# Substitutions in a minibinder against an anti-sigma factor antagonist

The target was an anti-sigma factor antagonist from Micromonosporaceae.

Target sequence: MRATITEHRPDVAVLHLRGELDADTSNELRVVLAELLERPVPRIVVDLTELKFCDSIGLSTFIISKEVIVARGGWLSFASADPFLTKLLRTVGLSRYFAIFPEVDDAIAAGQL

Starting binder: SEDEEVEEDLEEILELIAESGEGEDFRDAILEIVEEFRRRGLRRPLRRVIKENKKDLKELREDVREMGISPKRANRFIAELFYFSLVFVFLQQ

A model of the two together, with the target as the first chain:
């Protein structure tokens, strides 16, 4: 699992995930999210284009991070979920909890206002 | 009745989870949280999470098996996912 950050204006971080997110790989995600959570008002798009798999440990990490982010006036959304991840998110009830967009640019545009 | 449908759907999910054995240690935790829904009168949220999981869990298991995940790990995955769904929906109430 690899996690990389791209900066986007205005003040949006795009978190690119690649590979598989599970109990064995979630620590890398937590480290990167902790870095983003040092921002006073985090604004994060999670780019799912190259993420193949995610389990409940990965989902819990995002839920916890979103609670902190929202408390600071920021936001966290997902973009580019494939059919498997879309079904997964719907199954667990997270498609109502997270904003999910077809593409990263859609998520950035929605977050502007 | 809708209550009987929920019980049948729950039993189908529990049978699916028990295939290959690895998801079975979630059974007691699952039943405990289901009873918490019932004690709190959360019948509609319980019915919804059970129906969504019954609809999708078998397909999700096949999806991860096509990714090369072993049958035992796939069963554990759907057991963990169903438990997660129940807990998350419960906490949103």
């Amino acid at each position: 699992m690899r996690a990389t950050i791209t900066e986007h204006r205005p003040d949006v971080a795009v978190l690119h995930l690649r590979g598989e997110l599970d109990a064995d790989t979630s620590n890398e995600l937590r480290v990167v999210l902790a870095e983003l959570l040092e921002r006073p008002v985090p604004r994060i798009v999670v780019d799912l284009t190259e993420l193949k798999f995610c389990d409940s440990i990965g989902l819990s990490t995002f839920i916890i991070s979103k609670e902190v982010i929202v408390a600071r006036g920021g936001w966290l959304s997902f973009a580019s979920a494939d059919p498997f991840l879309t079904k997964l998110l719907r199954t667990v009830g997270l498609s109502r909890y997270f904003a999910i967009f077809p593409e990263v640019d859609d998520a950035i545009a929605a977050g502007q206002l | 009745s809708e209550d009987e449908e929920v019980e049948e759907d729950l039993e189908e999910i529990l049978e699916l989870i028990a295939e290959s054995g690895e998801g079975e240690d979630f059974r007691d935790a699952i039943l405990e949280i289901v009873e918490e829904f019932r004690r709190r009168g959360l019948r509609r949220p319980l019915r919804r999470v059970i129906k969504e999981n019954k609809k999708d869990l078998k397909e999700l298991r096949e999806d991860v098996r096509e990714m090369g995940i072993s049958p035992k790990r796939a069963n554990r995955f759907i057991a963990e996912l169903f438990y997660f769904s129940l807990v998350f929906v419960f906490l949103q109430q």

All structures and binding outcomes here were computational estimates, and none was measured.

## Candidate 1: N53T+E59Q

N53T+E59Q was predicted to bind far worse than the starting design, which remained the incumbent. On binder helix 3, N53 had hydrogen-bonded to the backbone of target T91, and E59 had formed a salt bridge with target K87. The candidate could not be placed reliably, but shortening one side chain and neutralizing the other may have weakened both links.

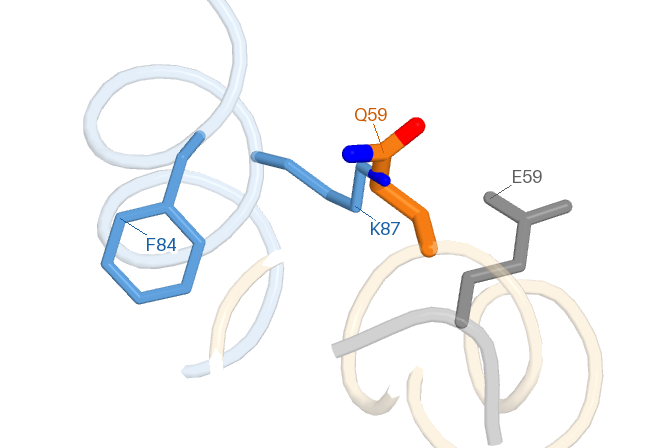
E59Q overlaid on the earlier pose near target F84 and K87, with the old side chain gray, the new one orange and target residues blue. Dashes in these pictures mark polar contacts in a single prediction; the text counts only contacts that most of the models share.

## Candidate 2: E59Q+M67W

With E59Q+M67W, computed binding went down sharply. Binder E59 again lost the charge that paired with target K87, while a bulky indole replaced flexible binder M67, which had rested against target F84. No dependable pose emerged to show which mattered more.

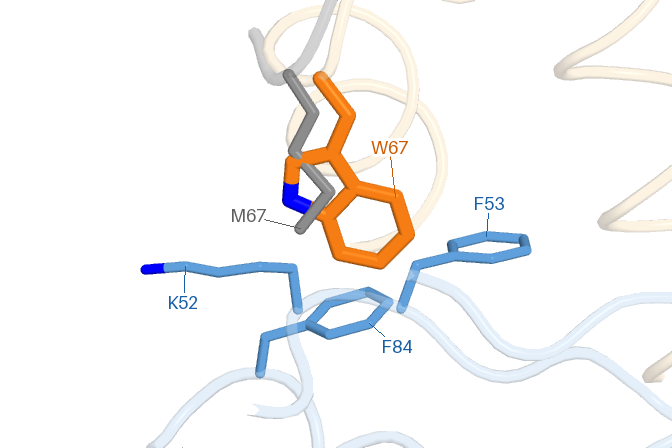
M67W superimposed on the earlier pose, beside target K52, F53 and F84.

## Candidate 3: R73I+E80Q

Predicted affinity fell steeply with R73I+E80Q. On binder helix 4, R73 had only grazed target D22, and E80 had sat near the like-charged target D55. Relieving that repulsion might have been expected to help, so the old contacts did not explain the loss, and the new placement was uncertain.

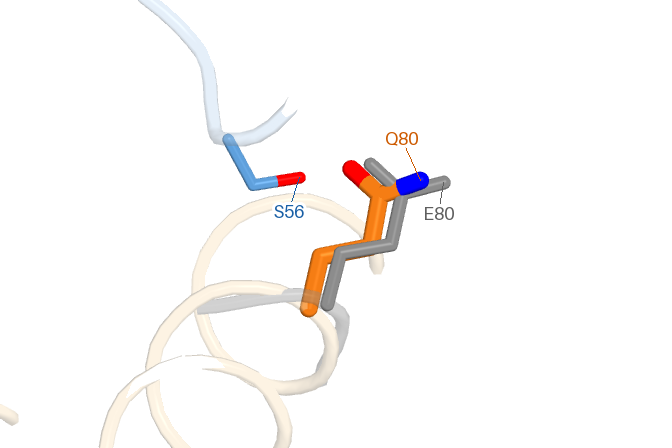
E80Q beside target S56.

## Candidate 4: R48W+E59W+F84I

R48W+E59W+F84I made the modelled interaction much weaker. Binder F84, on helix 4, had nestled among target S56, L59, I63, V92 and L94, a mostly hydrophobic patch that the smaller isoleucine may have filled poorly. The tryptophans removed a like charge near target R96 but also the salt-bridge partner of target K87. The resulting pose was unreliable.

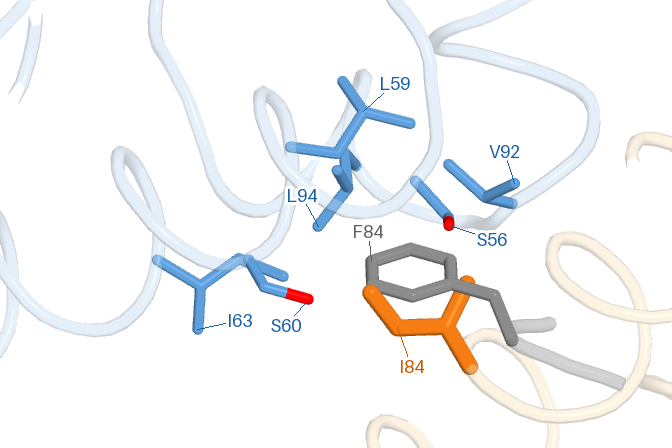
F84I among target S56, L59, S60, I63, V92 and L94.

## Candidate 5: L81A+F84Y

Predicted binding was greatly reduced by L81A+F84Y. Binder L81 had packed against target L88 and V92, whereas alanine made only a backbone hydrogen bond to target S56. Binder Y84 lay against target S56, I57 and S60, away from the phenylalanine's hydrophobic partners. Binder N53 also lost its hydrogen bond, suggesting a wider rearrangement.

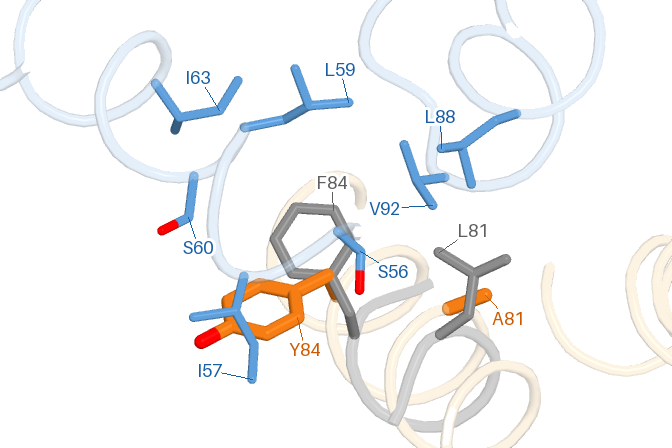
L81A+F84Y with target S56, I57, S60, L88 and V92.

## Candidate 6: S20G+I69M

S20G+I69M was predicted to bind better and became the incumbent. Both positions lay in binder loops: residue 20 had no lasting target contact before or after, while residue 69 packed against target F53 in both versions. Unbranched methionine may have fitted that ring better, or glycine may have eased its loop, but the contacts did not settle this.

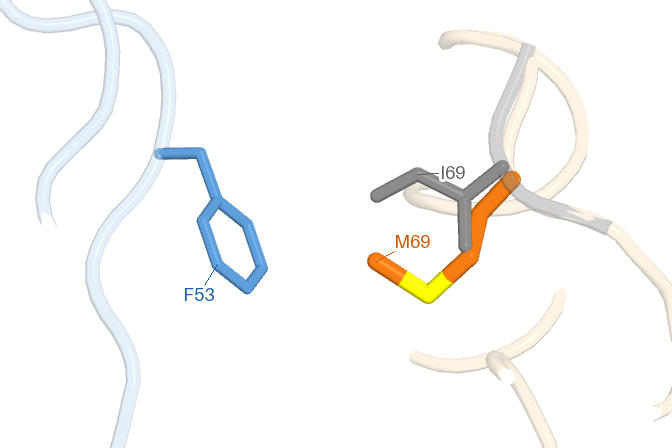
I69M against target F53.

## Candidate 7: F77Y+E80D

Predicted affinity rose with F77Y+E80D, and both were carried forward alongside S20G+I69M. On binder helix 4, Y77 kept the packing against target F53 and D55 and added a hydrogen bond to the backbone of target C54. Binder D80 hydrogen-bonded to target S56, which the longer glutamate had only brushed. Either new bond could have contributed.

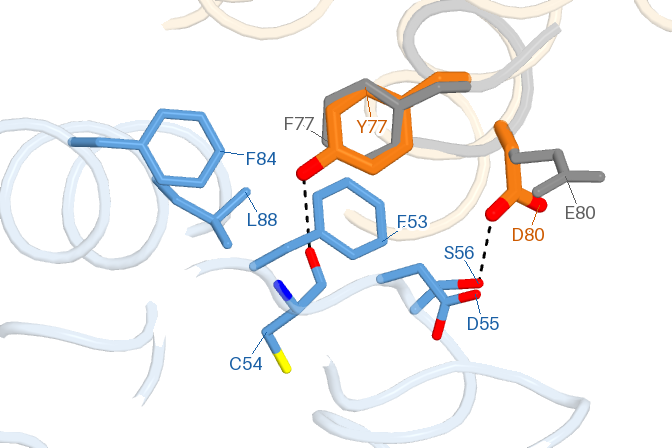
F77Y+E80D near target F53, C54, D55 and S56.

## Candidate 8: F37W+E52R

F37W+E52R left predicted binding essentially unchanged, so the incumbent stayed. Binder E52, on helix 3, had scarcely reached target R90 and T91, whereas arginine packed against both and hydrogen-bonded to their backbone. Binder position 37, on helix 2, made no persistent target contact either way. The added bonds brought no evident net benefit in this pairing.

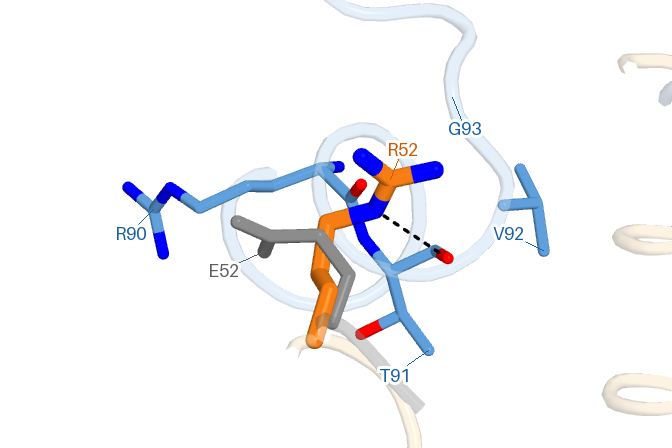
E52R beside target R90, T91, V92 and G93.

## Candidate 9: V6I+D80E+S85A

The modelled interaction became far weaker with V6I+D80E+S85A. Restoring glutamate at binder position 80 gave up the hydrogen bond to target S56. Binder A85 packed against target V92, where serine had lightly touched target T91 and V92. Binder position 6, on helix 1, stayed outside the interface, while binder V64 and Q92 lost their packing on target F53 and Y97, respectively.

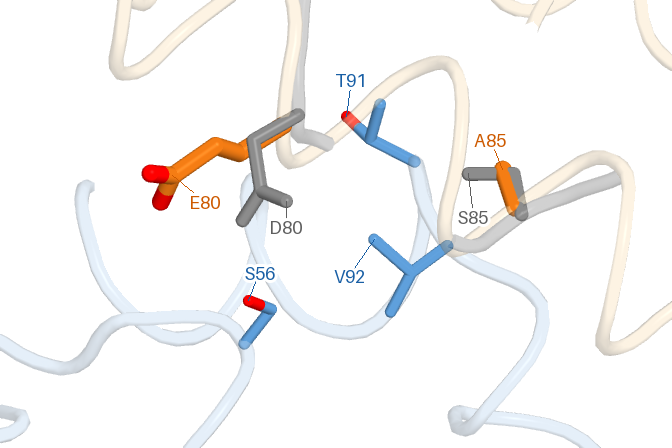
D80E+S85A with target S56, T91 and V92.

## Candidate 10: E66K+D80E+S85A

E66K+D80E+S85A was also predicted to bind far worse. Binder position 66 had no stable target contact with either charge. Once more, binder E80 lacked the bond to target S56 and binder A85 leaned on target V92. Two similar losses with different third substitutions pointed toward the shared pair.

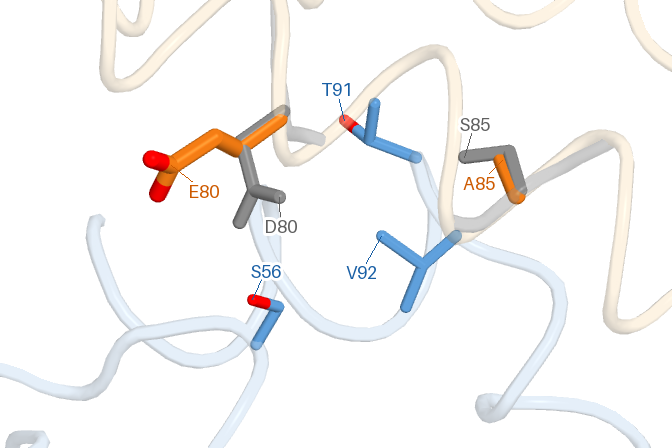
Target S56, T91 and V92 around D80E+S85A.

## Candidate 11: E11Q+S85A

Computed binding went down with E11Q+S85A. Binder position 11, on helix 1, did not engage the target, and binder A85 again packed on target V92, so the contacts offered no clear cause. The loss was milder than in the two preceding candidates, suggesting that S85A carried a cost and D80E had added to it.

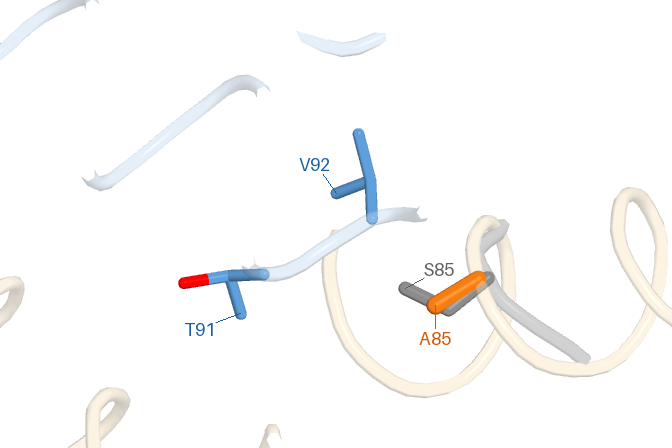
S85A next to target T91 and V92.

## Candidate 12: R48S+D63T+D80T

R48S+D63T+D80T greatly reduced predicted binding and gave no trustworthy pose. Binder D63 had packed on target F84 and formed a salt bridge with target K87, while binder D80 had bonded to target S56. Replacing both carboxylates with neutral, branched threonine probably outweighed any relief from removing binder R48's charge near target R96.

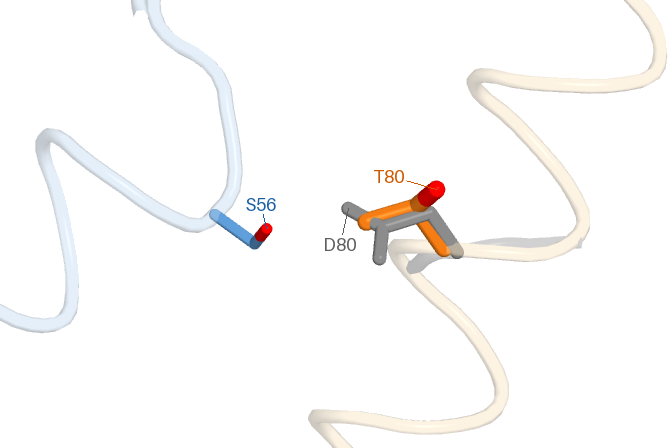
D80T laid onto the earlier pose near target S56.

## Candidate 13: F84Y+F88M

Predicted affinity fell sharply with F84Y+F88M. Binder Y84 gained a hydrogen bond to target S60 but lost contact with target L59. Binder F88 had covered target I63, L94 and Y97, of which methionine reached only I63. The new polar bond apparently could not replace the lost hydrophobic packing.

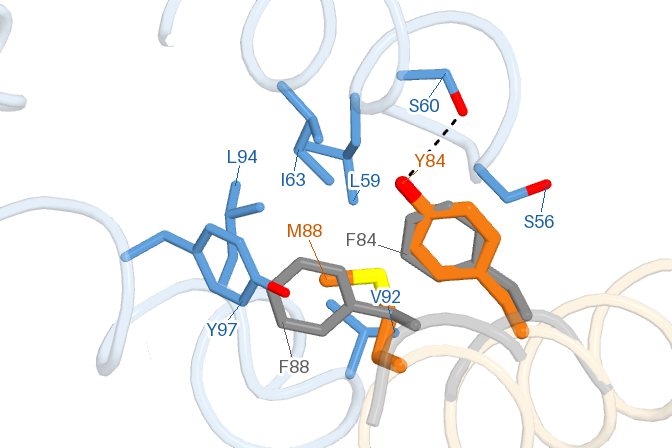
F84Y+F88M among target L59, S60, I63, L94 and Y97.

## Candidate 14: N53L+F90L

N53L+F90L left the modelled interaction much weaker. Binder L53 packed on target T91 but lacked the amide that had bonded to its backbone. The pose shifted, and binder D56 lost its salt bridge with target R90. Binder position 90 had no consistent target contact, making N53L the likelier cause, although it was not tested alone.

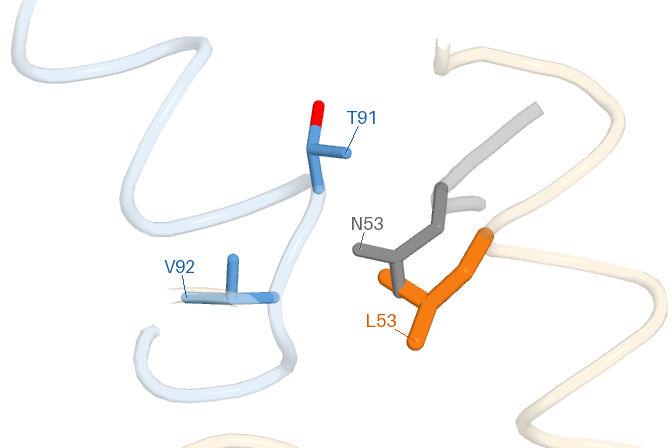
N53L beside target T91 and V92.

## Candidate 15: R48Q+F84Y

Computed binding dropped steeply with R48Q+F84Y. Binder Q48 removed a like charge near target R96 and only skimmed that residue. Binder Y84 exchanged target L59, I63 and V92 for I57, keeping S56. As in the other candidates carrying F84Y, the hydroxyl seemed poorly suited to the phenylalanine's site.

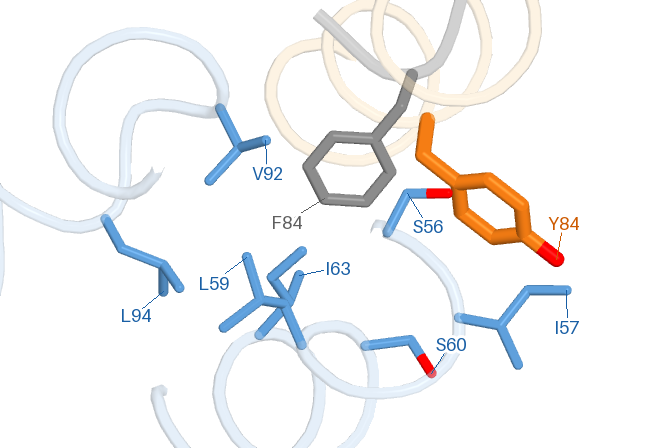
F84Y with target S56, I57, L59, I63 and V92.

## Candidate 16: M69F+F84H

M69F+F84H was predicted to bind much worse. Binder F69 preserved the packing on target F53. Binder H84 hydrogen-bonded to target S56 and touched target I57, but gave up target L59, I63 and V92. The smaller, more polar ring was plausibly a poor match for those aliphatic side chains.

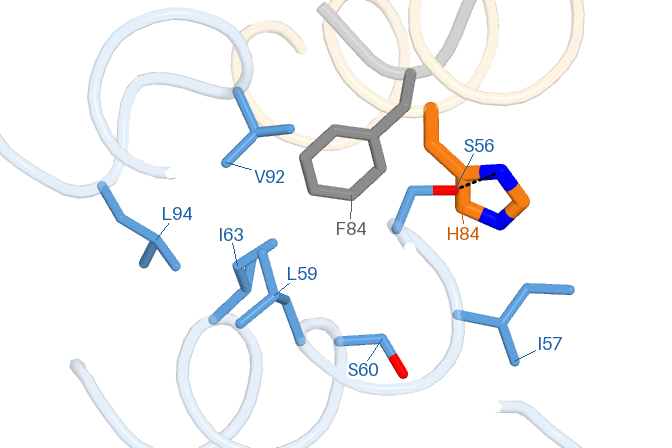
F84H near target S56, I57, L59, I63 and V92.

## Candidate 17: R48E+E52R+V89A

Predicted binding improved with R48E+E52R+V89A, which became the incumbent. Binder E48 made no lasting target contact, but it removed the positive charge near target R96. Binder R52 hydrogen-bonded to the backbone of target R90 and T91, while binder position 89 stayed off the interface. Since E52R had brought no gain alongside F37W, the charge reversal at 48 may have mattered, though no substitution was isolated.

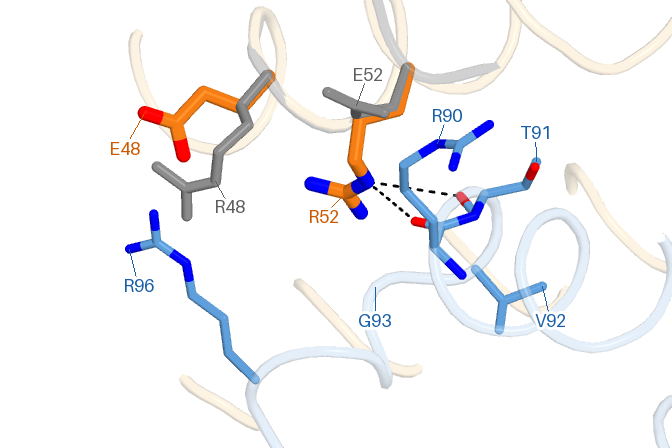
R48E+E52R with target R90, T91 and R96.

## Candidate 18: N53R+L57P

With N53R+L57P, predicted affinity fell far below the incumbent's. Binder N53 had bonded to the backbone of target T91, a residue that binder L57 had only grazed. No reliable pose was found, but arginine may have been too long for that bond, and proline may have disrupted helix 3.

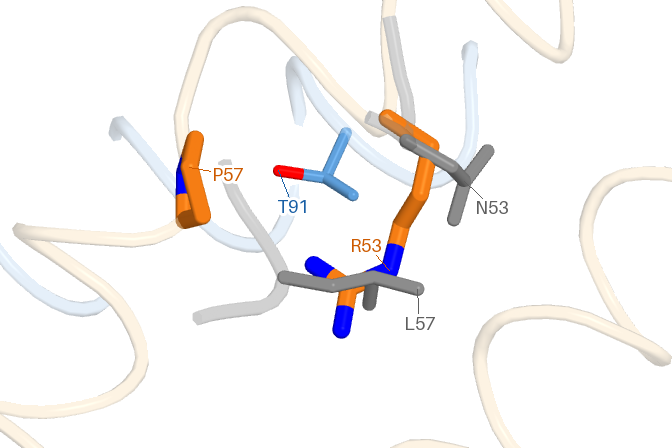
N53R+L57P overlaid on the earlier pose beside target T91.

## The final design

Candidate 17 was the best overall. It carried S20G+R48E+E52R+I69M+F77Y+E80D+V89A and was predicted to bind far better than the start, with a confidently modelled interface.

Final binder: SEDEEVEEDLEEILELIAEGGEGEDFRDAILEIVEEFRRRGLRRPLREVIKRNKKDLKELREDVREMGMSPKRANRYIADLFYFSLVFAFLQQ

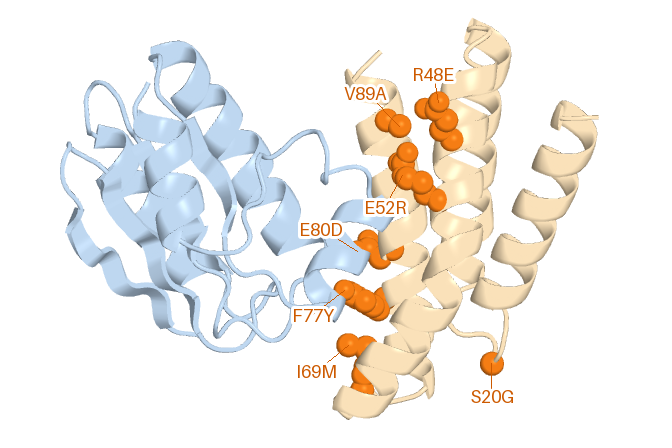
The final complex, with the target pale blue, the binder pale orange and side chains that differ from the start as orange spheres.

## What the predictions favored

The predictions favored a hydrophobic face on binder helix 4, with leucine at 81 and phenylalanines at 84 and 88 covering target L59, I63, L88, V92, L94 and Y97. Nonpolar binder L60, V64, M67 and M69 covered the surface around target F53 and F84.

Around this packing, they favored well-placed polar groups: binder Y77 for the backbone of target C54, short binder D80 for target S56, and binder R52 and N53 for the target backbone at R90 and T91. Acidic binder D56, E59 and D63 complemented target K87 and R90, and the best design had no positive charge at binder position 48.

The binder changes to avoid, all judged in combinations, were replacing F84 with a polar ring or a smaller side chain, trimming L81 or F88, replacing N53, D80 or S85, neutralizing E59 or D63, and putting proline into helix 3.